# Fitting an antibody Fv to an archaeal DUF424 protein

This site on an archaeal DUF424 domain-containing protein poses a mixed chemical problem: its strands and short helix put hydrophobic side chains beside charges and backbone polar groups. A binder has to cover the former without leaving the latter buried and unpaired. Every structure here, and every gain, loss or tie, was computed rather than measured.

Target: MSWFFIKLHTSPNGVVLAVCDAELLGKTIEAEDGLKLEVSEKFYGGEKVDEEELIRLLSEASFSNLLGEKAVKIAIDNGFAHPNSVISFGGVPHLIIMHL

Starting Fv, numbered sequentially along each chain: VH: EVQLQQSGAELVRPGASVKLSCTASGFSITEAAIHWVKQRPEQGLEWIGRIIPSSGNTRYAPKFQDKATITADTSSNTAYLQLSSLTSEDTAVYYCTRFGSFPKGELDYWGQGTTLTVSS VL: DIQMTQTTSSLSASLGDRVTISCRASQDILLALNWYQQKPDGTVKLLIYYAFILESGVPSRFSGSGSGTDYSLTISNLEQEDIATYFCQQGLSDRITFGGGTKLEIK

Each round mutated the parent, meaning the best design so far.

## The heavy-chain loops and VL CDR-L2

Round 1 combined VH S55N/G100A with VL F52R. S55 had hydrogen-bonded to the target's D33 backbone, G100 had paired backbones with target E38, and F52 had covered target H9, T10, S11 and V16. Predicted affinity was lower. No reliable pose emerged, though an added methyl could plausibly crowd the backbone pairing.

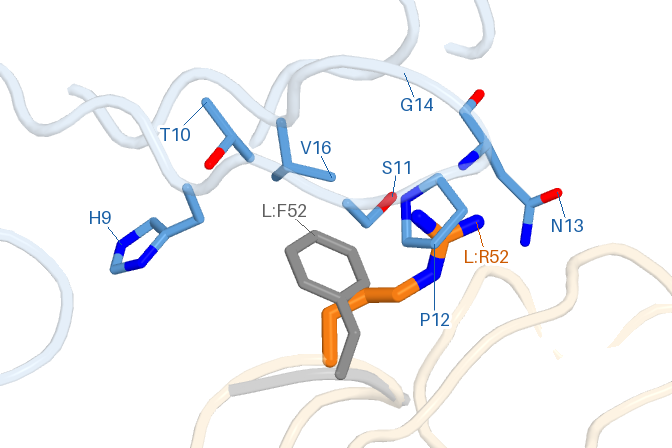
VL F52R overlaid on the parent's pose near target H9, S11 and V16, with the old side chain gray, the new one orange and the target blue. In every panel, a dashed line is a polar contact in that particular model; the text follows the consensus of the predictions, so the two can differ.

Round 2 tried VH A33Q/P103R, where A33 had grazed target L35 and P103 had rested on target F43. The modelled interaction got much weaker. The placement was uncertain, but losing proline may have loosened CDR-H3 while putting a charge against an aromatic ring.

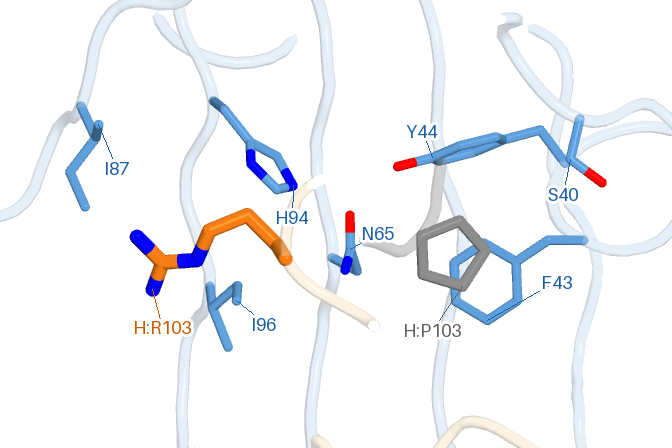
VH P103R overlaid on the parent's pose near target F43, Y44 and N65.

In round 3, VH P103W/K104M came with VL Y50T. P103 had touched target F43 and K104 target L37, while Y50 had contacted target V16 and F43 and hydrogen-bonded to N65. This variant was predicted to bind far more weakly and could not be placed reliably. Tryptophan may have been too bulky, or threonine too small.

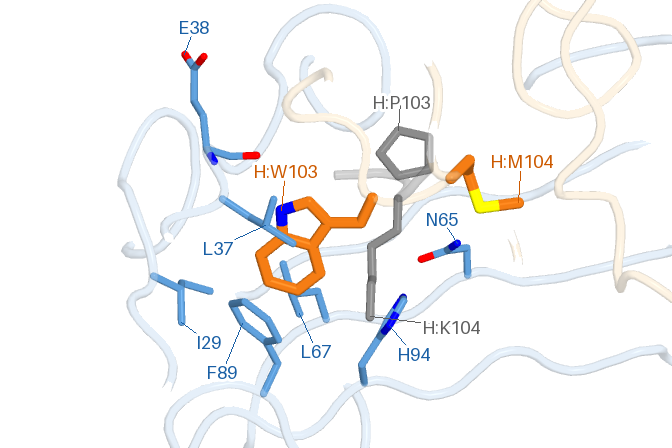
VH P103W/K104M overlaid on the parent's pose near target L37, L67 and F89.

Round 4 paired VH F102Y with VL Y50H, again replacing the tyrosine beside target V16, F43 and N65. F102 had sat among target L37, V39, Y44, L67, F89 and H94, its backbone bonded to E38. The predicted effect was negative. The pose was unresolved, but both changes could have made hydrophobic contacts too polar.

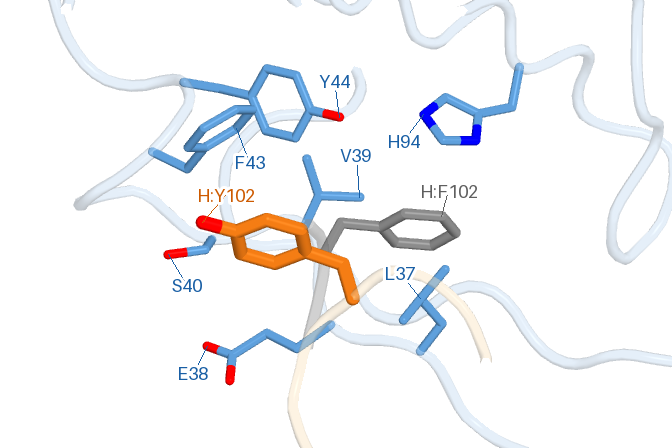
VH F102Y near target L37, V39, Y44 and H94.

Round 5 made VL A32N/Y50F. A32 had lacked a steady contact, and Y50 had supplied the hydrogen bond to target N65. Predicted affinity was higher, and this became the parent. F50 lost that bond but kept target V16, F43 and N65 and added I96, which N32 also brushed. VH F102 lost target V39. The largely hydrophobic patch may prefer a ring without a hydroxyl, although neither mutation was tested alone.

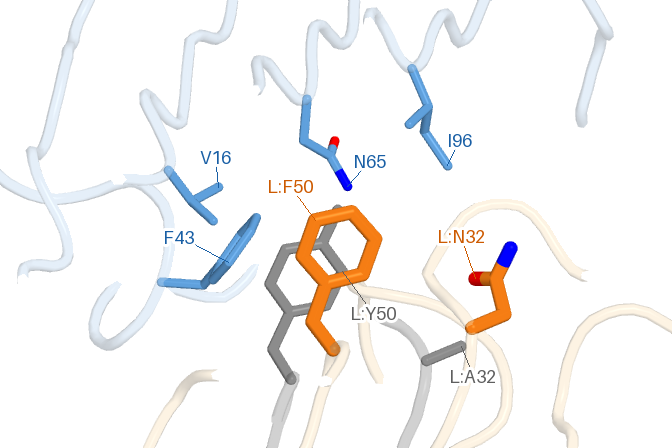
VL A32N/Y50F with target V16, F43, N65 and I96.

## The charged rim and neighboring contacts

Round 6 introduced VH R50E and VL E55D. R50 had only skimmed target D33, whereas E55 had formed a salt bridge with target K42. Predicted affinity was essentially unchanged, so the parent stayed. E50 made no lasting contact and D55 kept the bridge, suggesting that the flexible lysine can reach either acid.

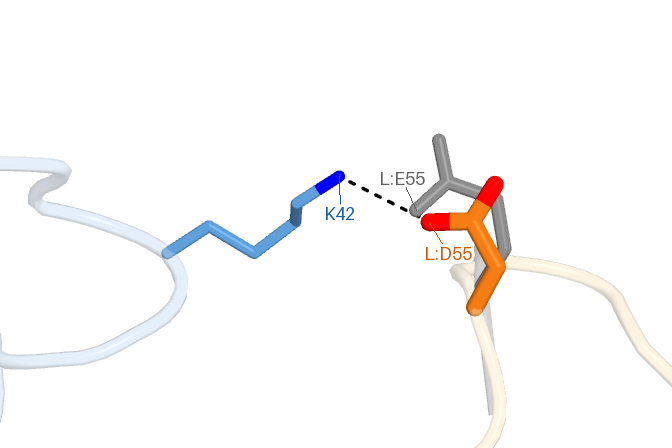
VL E55D beside target K42.

Round 7 combined VH I52L and VL F52I. I52 had lain against target D33, G34 and L35, and in this parent F52 touched target V16 and F63. The modelled interaction got weaker. VH L52 lost G34, while VL I52 kept both partners and added G14. VL I53 gained target V16, but VL F50 lost N65. Side-chain shape may have mattered, though these small shifts give no clear explanation.

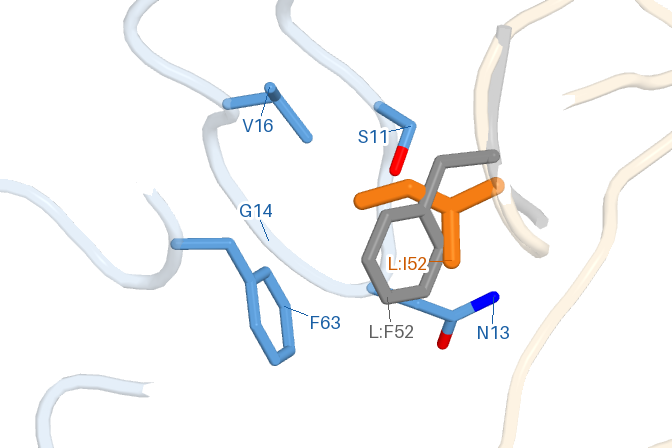
VL F52I near target G14, V16 and F63.

## The CDR-H3 pocket and its flanks

In round 8, VH A33T/F102Y changed the light contact with target L35 and the ring nestled among target L37, Y44, L67, F89 and H94. The predicted effect was strongly negative. No dependable structure resulted, but a hydroxyl buried without a partner would be costly.

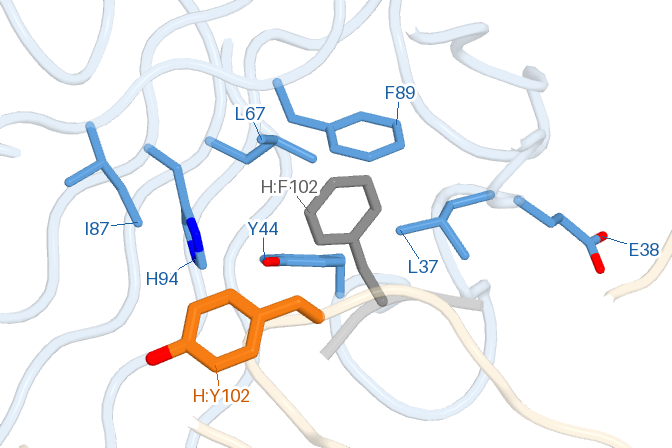
VH F102Y overlaid on the parent's pose among target L37, Y44, L67 and F89.

Round 9 put VH F102D into that pocket and added VL L30R, where leucine had just reached target I96. Predicted affinity fell sharply, and the pose was uncertain. Aspartate would probably leave the pocket underfilled while burying a charge.

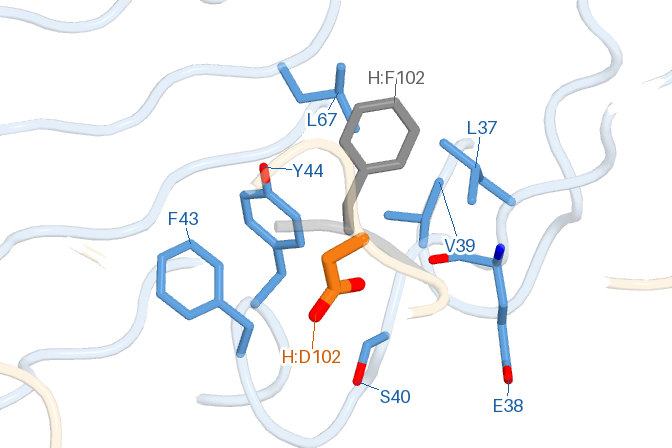
VH F102D near target L37, Y44 and L67.

Round 10 tested VH E31D with VL F52N. E31 had grazed target K36, and F52 had covered target V16 and F63. The predicted effect was neutral, and neither mutation was kept. D31 still brushed K36, N52 traded its hydrophobic partners for target S11, and VH F102 regained target V39. An aromatic ring therefore seemed dispensable at VL 52.

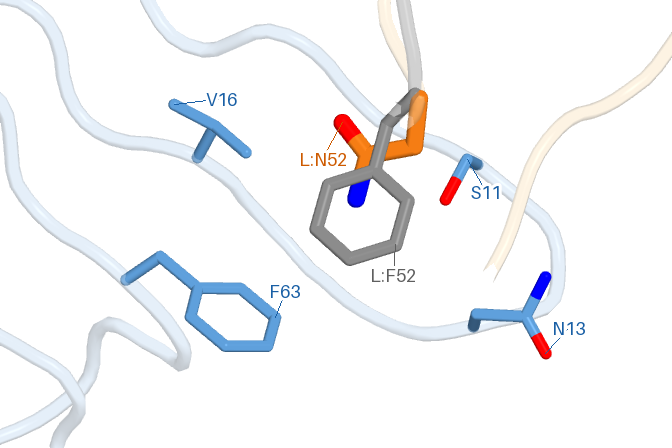
VL F52N near target S11, N13, V16 and F63.

Round 11 made VH S101N/F102Y, changing the serine against target E38 and the pocket phenylalanine beside it. The variant was predicted to bind much more weakly. Its placement was unreliable, leaving the tyrosine hydroxyl a plausible but unconfirmed cause.

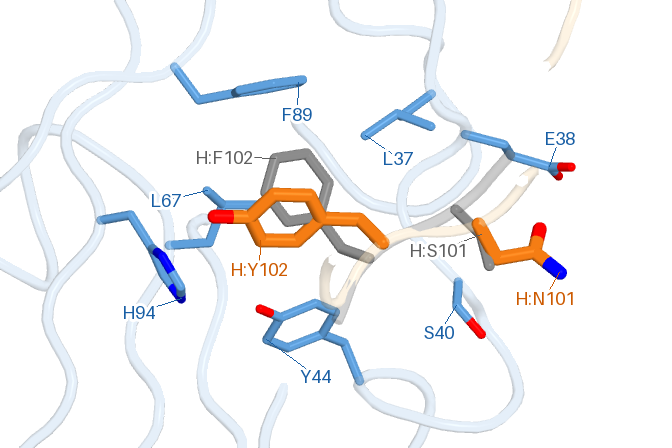
VH S101N/F102Y near target L37, E38, Y44 and F89.

Round 12 joined VH F102Y to VL F50Y/F52S. F102 had filled the pocket, F50 had touched target V16, F43, N65 and I96, and F52 had met target V16 and F63. The modelled interaction got far weaker, with no trustworthy pose. F102Y had now accompanied losses alongside different partners, which implicated it without isolating it.

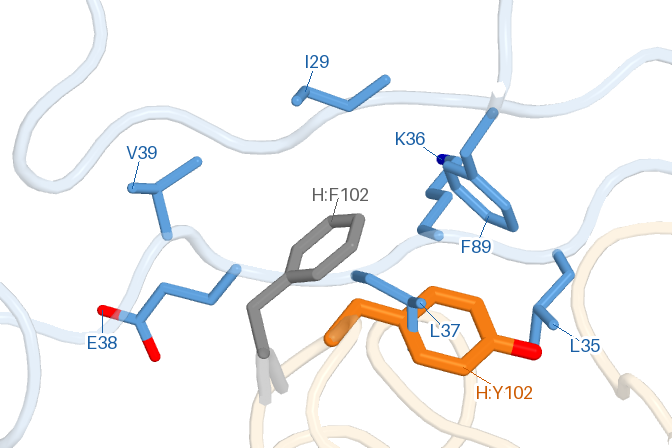
VH F102Y overlaid on the parent's pose near target I29, L37, V39 and F89.

## The D33 loop, the F63 surface and the E38 strand

Round 13 combined VH I52V with VL F52L/L92R. I52 had touched target D33, G34 and L35, F52 had touched target V16 and F63, and L92 had no regular partner. Predicted affinity was much higher, making this the new parent. V52 kept G34 and L35 but released D33, which formed a salt bridge with VH R59. VL L52 kept both contacts and R92 grazed target I87, while VL Y49 gained target K42 and VL I53 gained V16. The smaller valine may have made room for the bridge, but the three mutations share the credit.

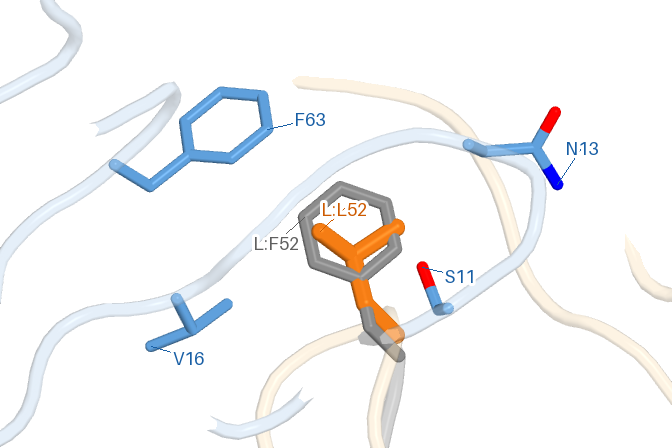
VL F52L near target S11, N13, V16 and F63.

Round 14 tried VL L30V/L31F, whose leucines had rested on target I96 and F63, respectively. The predicted effect was strongly negative. Yet V30 retained I96, and F31 touched target F63, I96 and M98. The contacts do not explain the loss, though the larger ring may have fitted awkwardly.

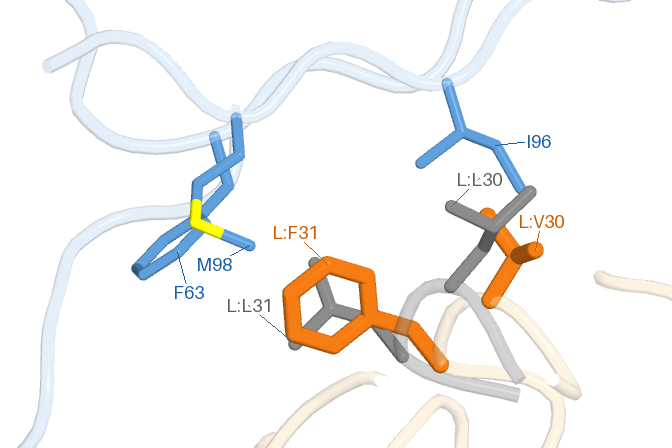
VL L30V/L31F against target F63, I96 and M98.

Round 15 made VH F99S/S101H, where F99 had leaned on target L37 and S101 on target E38. This design was predicted to bind more tightly and was kept. S99 had no persistent contact, and H101 stayed against E38. VH S54 gained a hydrogen bond to target K36, and VL L52 exchanged target V16 for N13. Histidine may cover E38 better, or removing the phenyl ring may have let the loop settle.

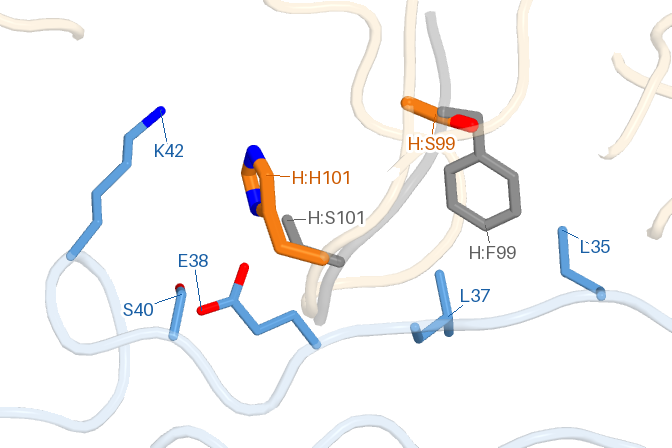
VH F99S/S101H near target L35, L37 and E38.

## The whole interface

The round 15 design was the best overall, carrying VH I52V/F99S/S101H and VL A32N/Y50F/F52L/L92R. Its interface was confidently modelled, and its predicted affinity was far above the start's.

Final Fv: VH: EVQLQQSGAELVRPGASVKLSCTASGFSITEAAIHWVKQRPEQGLEWIGRIVPSSGNTRYAPKFQDKATITADTSSNTAYLQLSSLTSEDTAVYYCTRSGHFPKGELDYWGQGTTLTVSS VL: DIQMTQTTSSLSASLGDRVTISCRASQDILLNLNWYQQKPDGTVKLLIYFALILESGVPSRFSGSGSGTDYSLTISNLEQEDIATYFCQQGRSDRITFGGGTKLEIK

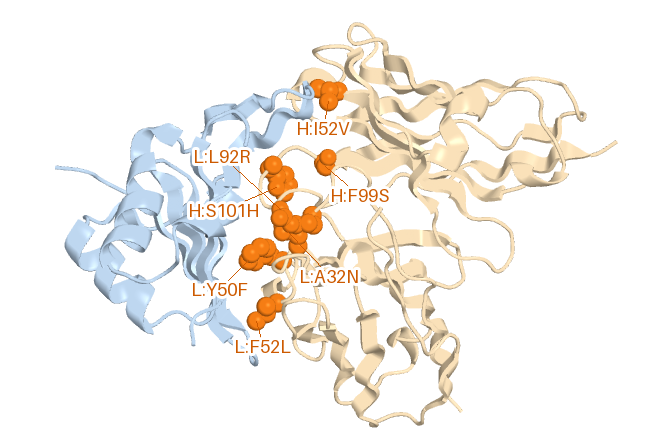
The final complex, with the target pale blue, the Fv pale orange and the mutated side chains as orange spheres.

The predictions favor a CDR-H3 that pairs with the target's E38 backbone through VH G100 and F102, fills the L37/Y44/L67/F89 pocket with phenylalanine, and sets P103 against F43. Around it, they favor hydrophobic VL side chains: F50 on target V16 and I96, and leucines at 30 and 31 on I96 and F63. VL 52 appears less strict, with leucine in the best design and asparagine tolerated.

At the rim, the favored arrangement has a compact valine at VH 52, VH R59 paired with target D33, and acids at VL 55 and VH 106 facing target K42. Since mutations always came in groups, individual preferences remain inferences. With that caution, the predictions argue against a hydroxyl or charge in the VH 102 pocket, large replacements for VH P103, and enlarging VL 31 merely to touch more of the target.